Interviewer: The target is tubulin-specific chaperone A from Trebouxiaceae: MADQEIRQVKIKTGSVRRLAKELALYEKEREAEQAKVDRLKADGAEIHDLKHAENVLAEASMMIPDTRQRLQAALGDLKYLVAEVEDNPDVIASEEFAAAKAIIAEMEPLFQ

The starting antibody Fv, numbered sequentially along each chain, is: VH: QVQLKESGPGLVAPSQSLSITCTVSGFSLTSYRVNWVRQPPGKGLEWLGMIIRSGYAFYNSALKSRLSISKDNSKSQVFLKMNSLHTDDTARYYCARENIDSSMYWGQGTTLTVSS VL: DIQMTQSPASLSASVGETVTITCRASGNIVSELAWYQQKQGKSPQLLVYYASFLEDGVPSRFSGSGSGTQYSLKINSLQPEDFGSYYCQHELFPPYTFGGGTKLEIK

Folding the sequences together gives this model.
């Protein structure tokens, strides 16, 4: 029924949005740790301090591929659902469907 | 059944340090982000910071030099530390599980009074 | 950092009236905005997320709208339980700043 389909669209849209935000936060963390490494190199820091910062950067960087993979899976899941429900006039009129289409359009280029 | 509960010292002198513990149940800290928010008496909400799944933390820019957020996943605890306390730091301190697609779960908060 | 300007700071209204609270962001927050209700002595409760989606259990007399930098919370046909404080918060990127709040009081 339309109410259940709209609810599923809302849930899967939320999953994509949550993972996209999580990916952006990990990218920001990596960016900050990269800047710290670059600053330590420019300042001629001792090798122990530089190596430690490089290890922290490597750990931060590892979260990105995993989160990206989960985002791709969630996006695929949402796209499949949108295709299944797009023949229902009540669903395509909903705010939930519009939000799903918007996040798909925003995220899809990341996985060309 | 999701719960968050803050516990702290209640009363602290100026210039000392604060440590508040958020104990969570009904979810894993490896799966959800946790925010810290405070509210001075009779005033609005102020976001303090957030710890993400990796253990990295983001902070309120004005308070960043005095704040530290960390966690212990195995104990289901998140920690807020704040140095160099002022009387202006008197507030109710909340932890809250971040929600992106559904309900947000707040602790009941714990009151900190900074006074001589 | 993105600042949230919330208005009005206080509002008096009667049961049955319709009220609107607004938030303006200092930069585009792409509908990454939440509305919270806080009753006296209680923790905040989420009403609206992503600018317009009602949290489960929130009455349909609440509605959120807006995009870009301008957002509103509308409460149709006020009920006695709607009186309290309301806050917007952007959720685009940390810091996740709150608006200054709106105290809604019974006339």
């Amino acid at each position: 029924m339309a109410d259940q389909e709209i609810r599923q669209v809302k849930i899967k849209t939320g999953s994509v949005r949550r993972l996209a935000k999580e990916l952006a936060l990990y990218e920001k963390e990596r960016e900050a740790e990269q800047a710290k490494v670059d600053r330590l190199k420019a300042d001629g820091a001792e090798i122990h301090d530089l190596k430690h910062a490089e290890n922290v950067l490597a750990e931060a960087s590892m979260m990105i591929p995993d989160t990206r993979q989960r985002l791709q899976a969630a996006l695929g899941d949402l796209k499949y659902l949108v295709a299944e429900v797009e023949d229902n006039p009540d669903v395509i009129a909903s705010e939930e469907f519009a939000a799903a289409k918007a996040i798909i359009a925003e995220m899809e280029p990341l996985f060309q | 059944q999701v719960q968050l509960k803050e516990s702290g010292p209640g009363l602290v002198a100026p210039s000392q340090s604060l440590s508040i513990t958020c104990t969570v149940s009904g979810f894993s800290l490896t799966s959800y982000r946790v925010n810290w928010v405070r509210q001075p008496p009779g005033k609005g909400l102020e976001w303090l910071g957030m710890i993400i799944r990796s253990g990295y933390a983001f902070y309120n820019s004005a308070l960043k030099s005095r704040l530290s957020i960390s966690k212990d996943n195995s104990k289901s605890q998140v920690f807020l530390k704040m140095n160099s306390l002022h009387t202006d730091d008197t507030a109710r301190y909340y932890c809250a599980r971040e929600n992106i697609d559904s309900s947000m779960y707040w602790g009941q908060g714990t009151t900190l009074t900074v006074s001589s | 950092d993105i600042q949230m300007t919330q208005s009005p700071a206080s509002l008096s209204a009667s049961v049955g009236e319709t009220v609107t609270i607004t938030c303006r962001a200092s930069g585009n927050i792409v509908s990454e905005l939440a509305w919270y209700q806080q009753k006296q002595g209680k923790s905040p409760q989420l009403l609206v997320y992503y600018a317009s989606f009602l949290e489960d259990g929130v009455p349909s007399r609440f509605s959120g709208s807006g995009s870009g930098t301008q957002y509103s919370l509308k409460i149709n046909s006020l009920q006695p339980e709607d009186f309290g404080s309301y806050y917007c918060q952007h959720e685009l990127f940390p810091p996740y700043t709150f608006g200054g709040g709106t105290k809604l009081e019974i006339k």

Designer: All structures and binding effects here are computed predictions rather than laboratory measurements.

Interviewer: What happens with heavy-chain tyrosine 56 to phenylalanine and aspartate 101 to phenylalanine?

Designer: Predicted affinity increases greatly, and this variant becomes the parent sequence. Heavy-chain Phe56 keeps the tyrosine's contact with target Glu29 and adds Ala32. Heavy-chain Asp101 has no stable partner, whereas Phe101 lies against target Lys10, Thr13, Gly14 and Arg17. Elsewhere, light-chain Glu32 gains a salt bridge to target Arg17. Both rings may help by burying more surface, but their contributions cannot be separated here.

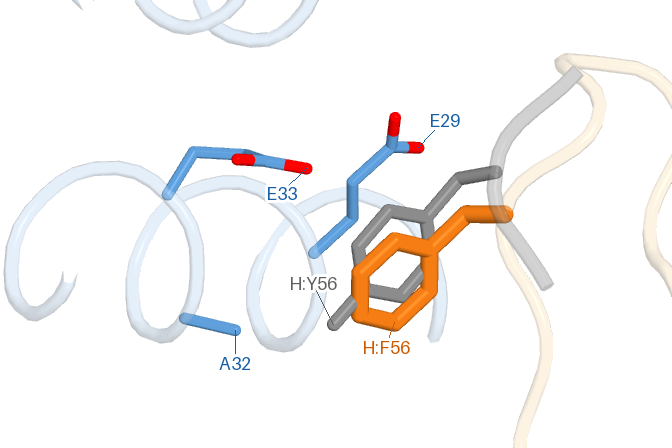
Heavy-chain tyrosine 56 to phenylalanine near target Glu29, Ala32 and Glu33, with the old side chain gray, the new one orange and target residues blue. Dashes in these pictures mark polar contacts in a single prediction; the text follows the consensus of the predictions, so the two can differ.

Interviewer: What about heavy-chain arginine 33 to proline and phenylalanine 101 to aspartate, with light-chain proline 94 to serine?

Designer: Predicted affinity decreases sharply, so the parent sequence stays. Heavy-chain Arg33 and light-chain Pro94 both rest against target Leu25, and neither replacement holds a contact. Heavy-chain Asp101 only grazes target Gly14. Uncovering the hydrophobic leucine is a plausible cost, though nothing isolates it.

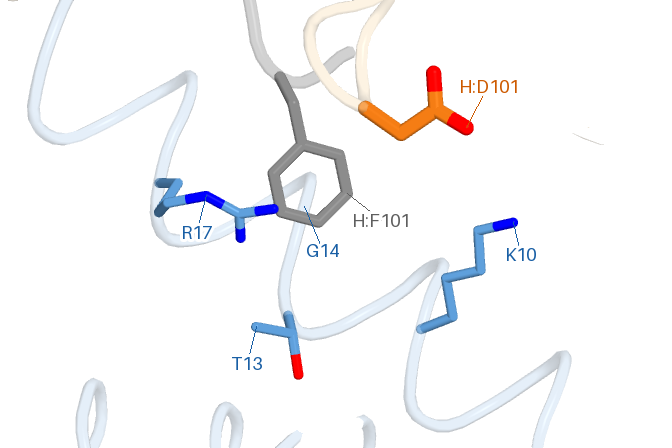
Heavy-chain phenylalanine 101 to aspartate, with target Lys10, Thr13, Gly14 and Arg17.

Interviewer: And heavy-chain phenylalanine 56 to histidine, with light-chain tyrosine 49 to isoleucine and leucine 92 to glutamine?

Designer: There is a large decrease in predicted affinity. No reliable pose emerges, so I can only infer from the old contacts. Histidine is more polar than the ring covering target Glu29 and Ala32, and isoleucine cannot make light-chain Tyr49's hydrogen bond to target Lys10. Light-chain Leu92 only brushes target Lys21.

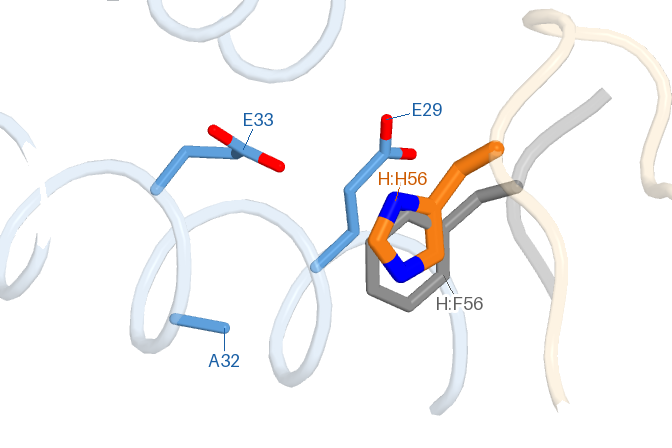
Heavy-chain phenylalanine 56 to histidine, with target Glu29, Ala32 and Glu33.

Interviewer: How about light-chain glutamate 32 to aspartate and phenylalanine 93 to glutamate?

Designer: Predicted affinity is essentially unchanged, and neither edit is kept. Light-chain Asp32 preserves the salt bridges to target Arg17 and Lys21. Light-chain Glu93 gives up the ring's contacts with target Ala24 and Leu25, but stays against Lys28 and forms a salt bridge with it. The charge pair may offset the lost packing.

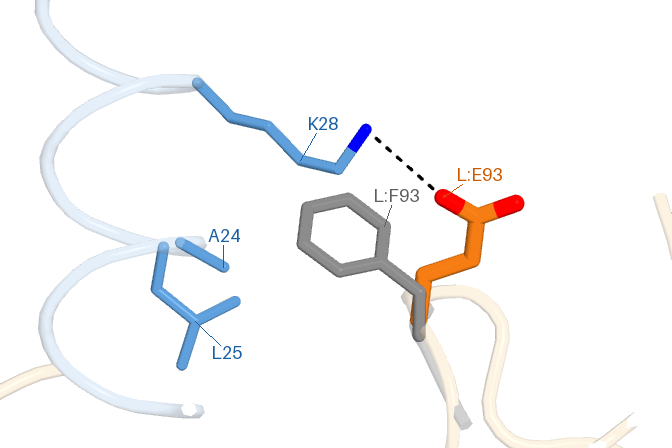
Light-chain phenylalanine 93 to glutamate, with target Ala24, Leu25 and Lys28.

Interviewer: What comes of heavy-chain isoleucine 52 to valine and arginine 53 to leucine, with light-chain leucine 92 to phenylalanine?

Designer: Predicted affinity decreases steeply. In the parent sequence, heavy-chain Ile52 sits on target Leu25 and Tyr26, and heavy-chain Arg53 forms a salt bridge with target Glu22. The variant docks differently, with both new heavy-chain residues at target Asp66 and light-chain Phe92 on target Leu25. Losing the charge pair and some hydrophobic bulk may destabilize the original placement.

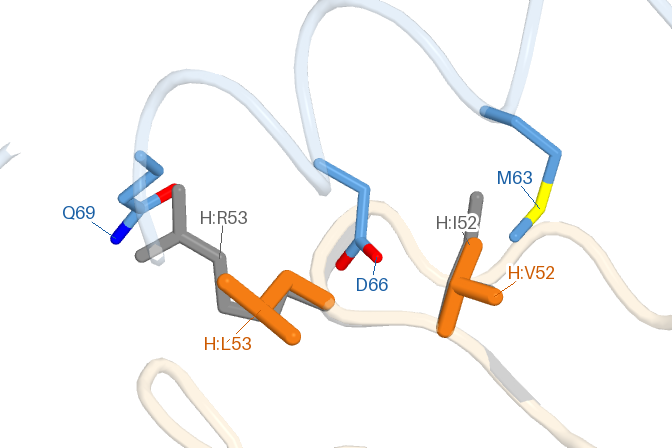
Heavy-chain arginine 53 to leucine and isoleucine 52 to valine near target Met63, Asp66 and Gln69, with the parent overlaid on the variant's pose.

Interviewer: And heavy-chain isoleucine 100 to histidine and phenylalanine 101 to aspartate, with light-chain glutamate 91 to aspartate?

Designer: Predicted affinity increases, and all three edits enter the parent sequence. Heavy-chain Ile100 touches target Gly14, while His100 lies against target Arg18. Heavy-chain Asp101 loses the ring's broad contact and only skims target Arg17. Light-chain Asp91 keeps a backbone hydrogen bond with target Lys21.

That lysine gains a salt bridge from heavy-chain Glu98 and a hydrogen bond from light-chain Tyr96, although the positive heavy-chain Arg33 also comes close. Better pairing around the lysine may explain the gain, but no single edit can be credited. The ring at heavy-chain 101 is dispensable in this combination.

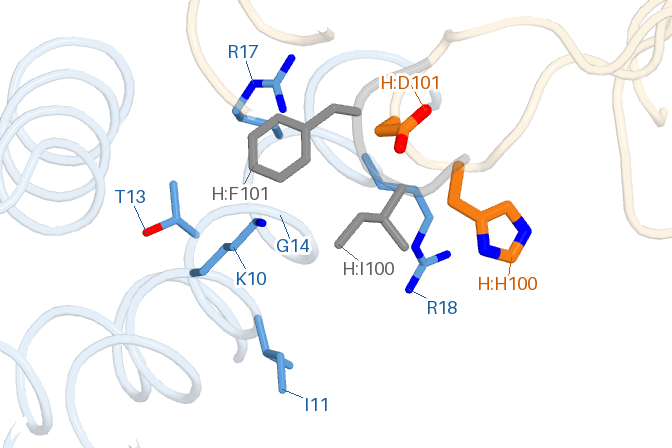
Heavy-chain phenylalanine 101 to aspartate and isoleucine 100 to histidine, with target Lys10, Gly14, Arg17 and Arg18.

Interviewer: What about heavy-chain isoleucine 52 to threonine with light-chain proline 94 to arginine?

Designer: Predicted affinity decreases greatly, and the antibody cannot be placed with confidence. Both original residues touch target Leu25, and the isoleucine also meets Tyr26. A polar threonine and a long, charged arginine probably suit that hydrophobic patch poorly.

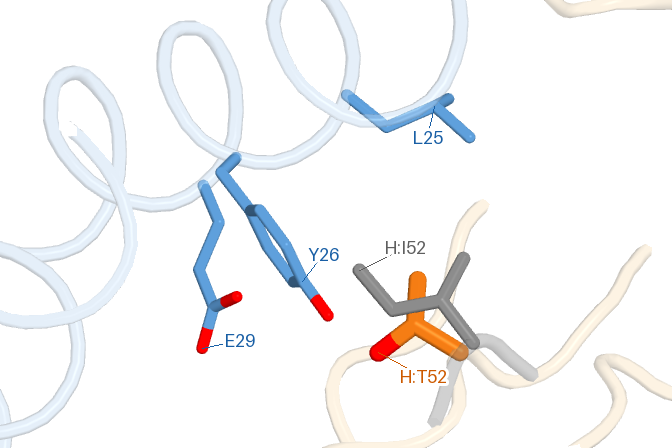
Heavy-chain isoleucine 52 to threonine, overlaid on the parent's pose near target Leu25, Tyr26 and Glu29.

Interviewer: How do heavy-chain serine 54 to aspartate and phenylalanine 56 to tyrosine fare?

Designer: The decrease in predicted affinity is large, with no dependable pose. Heavy-chain Ser54 hydrogen-bonds to target Glu29, so aspartate would put one negative charge beside another. Tyrosine adds a hydroxyl to the ring over target Glu29 and Ala32. Repulsion is a reasonable guess, but either edit could contribute.

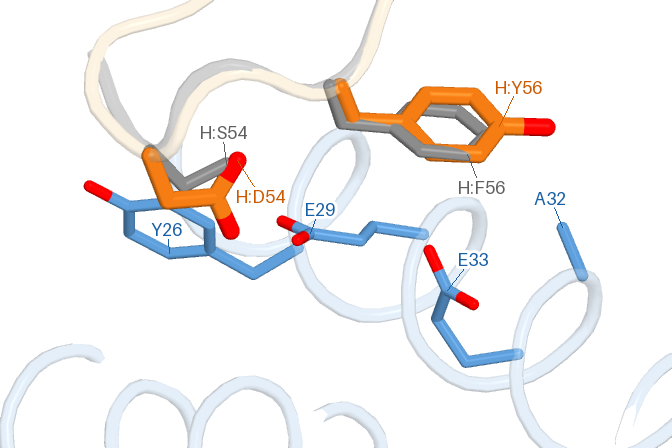
Heavy-chain phenylalanine 56 to tyrosine and serine 54 to aspartate, overlaid on the parent's pose near target Tyr26, Glu29, Ala32 and Glu33.

Interviewer: And heavy-chain phenylalanine 58 to leucine, with light-chain glutamate 32 to methionine and tyrosine 50 to leucine?

Designer: Predicted affinity decreases sharply, and the pose shifts. Heavy-chain Phe58 covers target Leu25 and Lys28, but Leu58 meets target Glu59. Target Arg17 loses its salt bridge with light-chain Glu32 and its packing with light-chain Tyr50, whose replacements touch target Glu22 and Arg18 respectively. The rings and the charge pair may together hold the antibody in register.

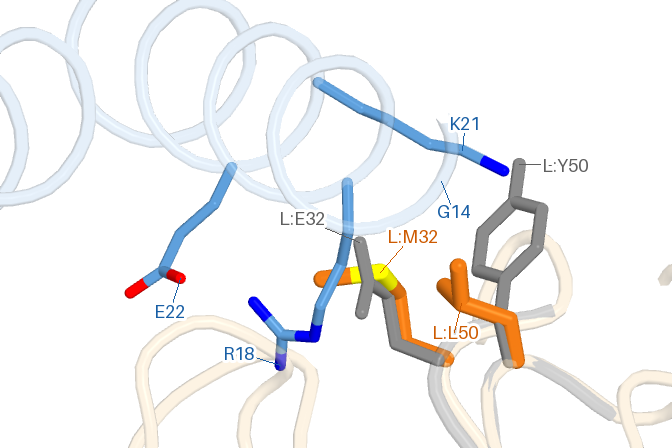
Light-chain tyrosine 50 to leucine and glutamate 32 to methionine near target Gly14, Arg18, Lys21 and Glu22, with the parent overlaid on the variant's pose.

Interviewer: What follows from heavy-chain serine 54 to glycine and light-chain tyrosine 50 to arginine?

Designer: A large decrease in predicted affinity. Glycine removes the hydroxyl that bonds to target Glu29. Light-chain Arg50 loses the ring's packing against target Arg17 and Ala99, and scarcely reaches Lys10 and Gly14. A positive charge may also be unwelcome on this basic stretch.

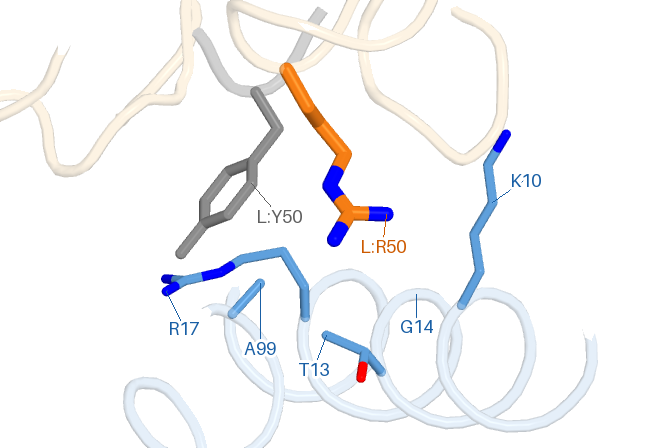
Light-chain tyrosine 50 to arginine, with target Lys10, Gly14, Arg17 and Ala99.

Interviewer: How about heavy-chain phenylalanine 58 to tyrosine and light-chain tyrosine 50 to phenylalanine?

Designer: Predicted affinity decreases. Heavy-chain Tyr58 still covers target Leu25 and Lys28 and adds a hydrogen bond to the leucine's backbone. Light-chain Phe50 still meets target Arg17 and Ala99. These contacts do not explain the loss.

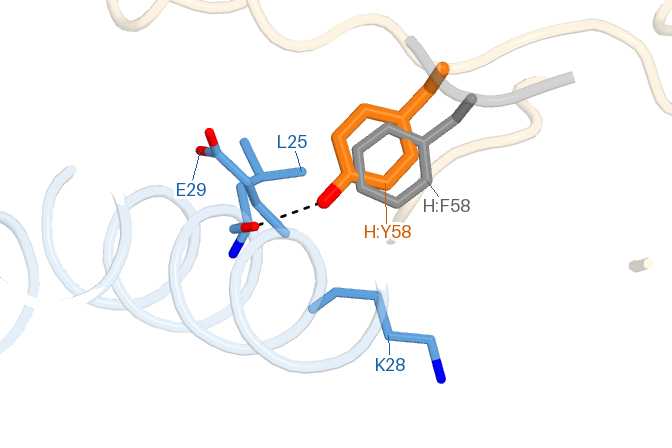
Heavy-chain phenylalanine 58 to tyrosine, with target Leu25, Lys28 and Glu29.

Interviewer: And heavy-chain phenylalanine 56 to valine with light-chain tyrosine 49 to proline?

Designer: This pair greatly decreases predicted affinity. The smaller valine reaches target Glu29 but no longer Ala32. Proline loses the hydrogen bond to target Lys10 and may distort the antibody framework. The pose shifts, taking heavy-chain His100 off target Arg18 and light-chain Tyr50 off target Arg17 and Ala99.

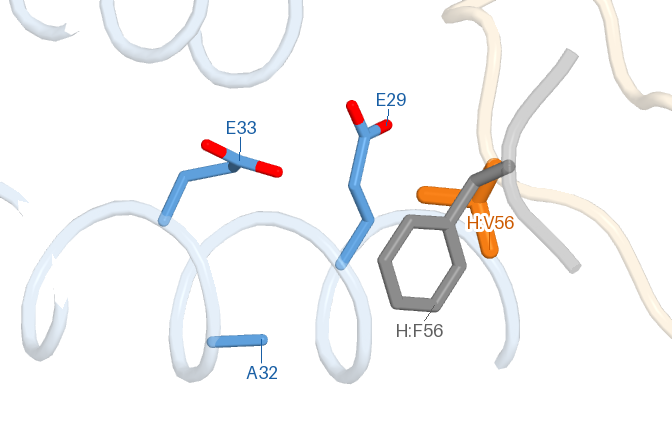
Heavy-chain phenylalanine 56 to valine, with target Glu29, Ala32 and Glu33.

Interviewer: What about heavy-chain serine 102 to threonine, with light-chain leucine 92 to isoleucine and proline 94 to lysine?

Designer: Predicted affinity decreases steeply, and the pose is uncertain. In the parent sequence, heavy-chain Ser102 hydrogen-bonds to target Lys21, which light-chain Leu92 hardly touches. Lysine would bring a charge where light-chain Pro94 meets target Leu25. Serine, arginine and lysine at that position all accompany large losses, suggesting the proline matters, though each comes with other edits.

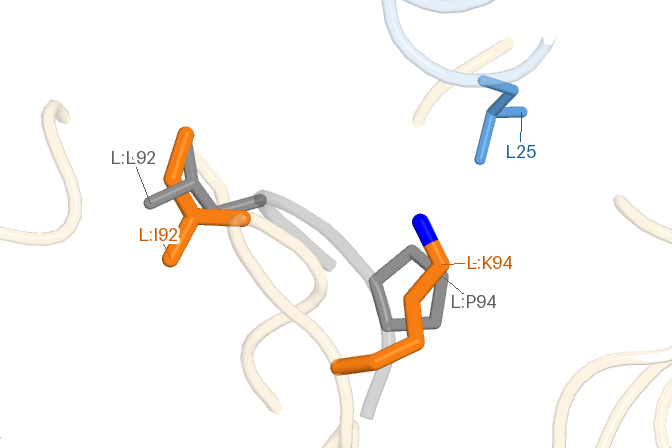
Light-chain proline 94 to lysine and leucine 92 to isoleucine, overlaid on the parent's pose near target Leu25.

Interviewer: What happens with heavy-chain phenylalanine 56 to tyrosine and light-chain glutamate 32 to aspartate?

Designer: There is a decrease in predicted affinity. The tyrosine keeps target Glu29 and Ala32, and the aspartate keeps the salt bridge to target Arg17, so the contacts give no reason. That aspartate appears earlier in a neutral variant, which points tentatively to the tyrosine's hydroxyl, but the parent sequence and partner edit differ there.

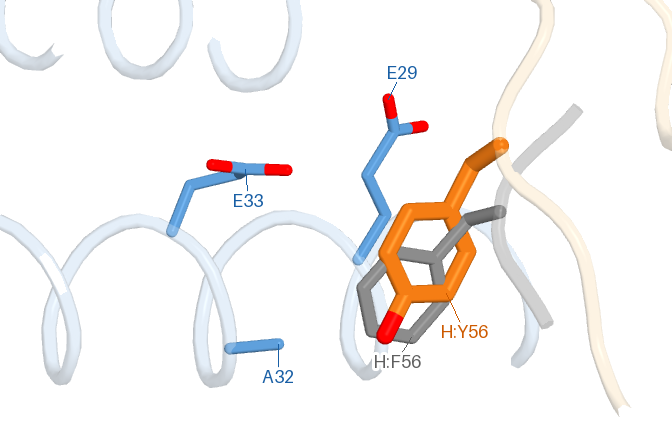
Heavy-chain phenylalanine 56 to tyrosine, with target Glu29, Ala32 and Glu33.

Interviewer: And heavy-chain arginine 53 to isoleucine and histidine 100 to tyrosine?

Designer: Predicted affinity decreases greatly. The arginine's salt bridge to target Glu22 and the histidine's contact with target Arg18 give way to a different pose. Heavy-chain Ile53 lands at target Asp66 and Gln69, and heavy-chain Tyr100 at target Arg70, Ala73 and Ala74. Both variants lacking heavy-chain Arg53 relocate, so its salt bridge may be an anchor.

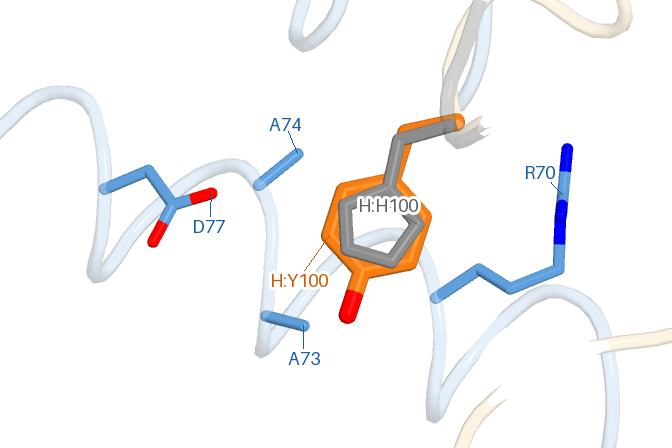
Heavy-chain histidine 100 to tyrosine near target Arg70, Ala73, Ala74 and Asp77, with the parent overlaid on the variant's pose.

Interviewer: How about heavy-chain serine 102 to glycine, with light-chain serine 52 to threonine and phenylalanine 93 to glutamate?

Designer: Together they decrease predicted affinity. Glycine loses the hydrogen bond to target Lys21, while threonine keeps the one to target Glu95. Light-chain Glu93 again trades target Ala24 and Leu25 for a salt bridge with Lys28. That trade is tolerated in an earlier combination, so the missing bond to the target's Lys21 is a likely, though unproven, cost.

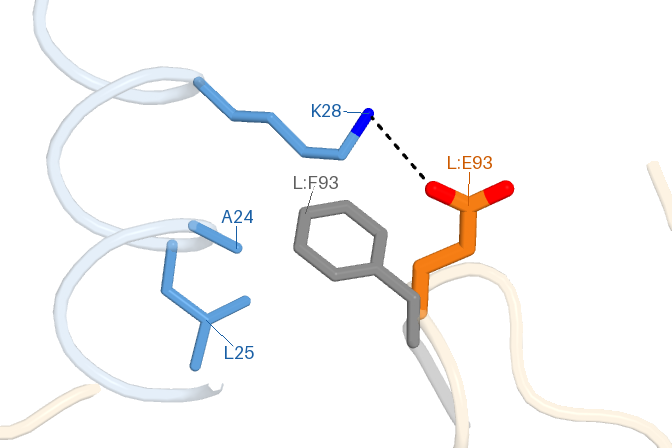
Light-chain phenylalanine 93 to glutamate, with target Ala24, Leu25 and Lys28.

Interviewer: Which design comes out best overall?

Designer: The one carrying heavy-chain tyrosine 56 to phenylalanine and isoleucine 100 to histidine, plus light-chain glutamate 91 to aspartate, with heavy-chain 101 back at its original aspartate. Predicted affinity increases greatly over the start, and the interface is modelled with confidence. Its sequence is: VH: QVQLKESGPGLVAPSQSLSITCTVSGFSLTSYRVNWVRQPPGKGLEWLGMIIRSGFAFYNSALKSRLSISKDNSKSQVFLKMNSLHTDDTARYYCARENHDSSMYWGQGTTLTVSS VL: DIQMTQSPASLSASVGETVTITCRASGNIVSELAWYQQKQGKSPQLLVYYASFLEDGVPSRFSGSGSGTQYSLKINSLQPEDFGSYYCQHDLFPPYTFGGGTKLEIK

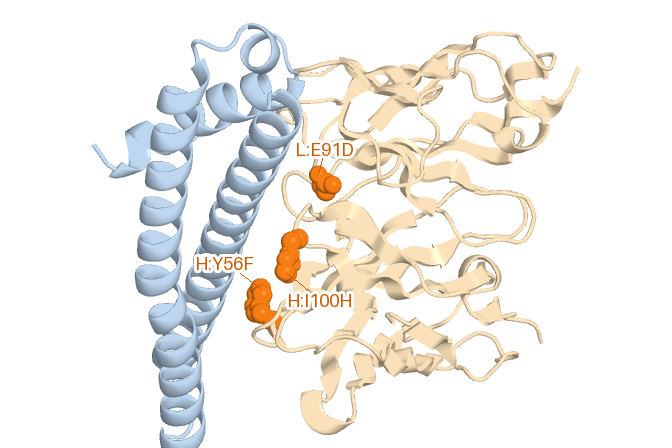
The whole final complex, with the target pale blue, the antibody pale orange and side chains that differ from the start as orange spheres.

Interviewer: What does this target want from a binder?

Designer: The predictions favor a hydrophobic core with matched polar contacts around it, although the grouped edits make each position's role an inference. Target Leu25 is covered by nonpolar side chains: heavy-chain Ile52 and Phe58, and light-chain Phe93 and Pro94. Heavy-chain Phe56 extends that cover to target Glu29 and Ala32.

Around the core, they favor positive heavy-chain Arg53 opposite target Glu22, the small hydroxyl of heavy-chain Ser54 at target Glu29, and heavy-chain His100 against target Arg18. Target Lys21 takes acidic and hydrogen-bonding partners: heavy-chain Glu98 and Ser102, and light-chain Asp91 and Tyr96. Target Arg17 takes an acid at light-chain 32 and a ring at light-chain 50, while light-chain Tyr49 bonds to target Lys10.

They disfavor polar or charged replacements at heavy-chain 52 and light-chain 94, like charges beside target Glu29 or Arg17, small aliphatic residues in place of the contacting rings, and removing the salt bridge to target Glu22.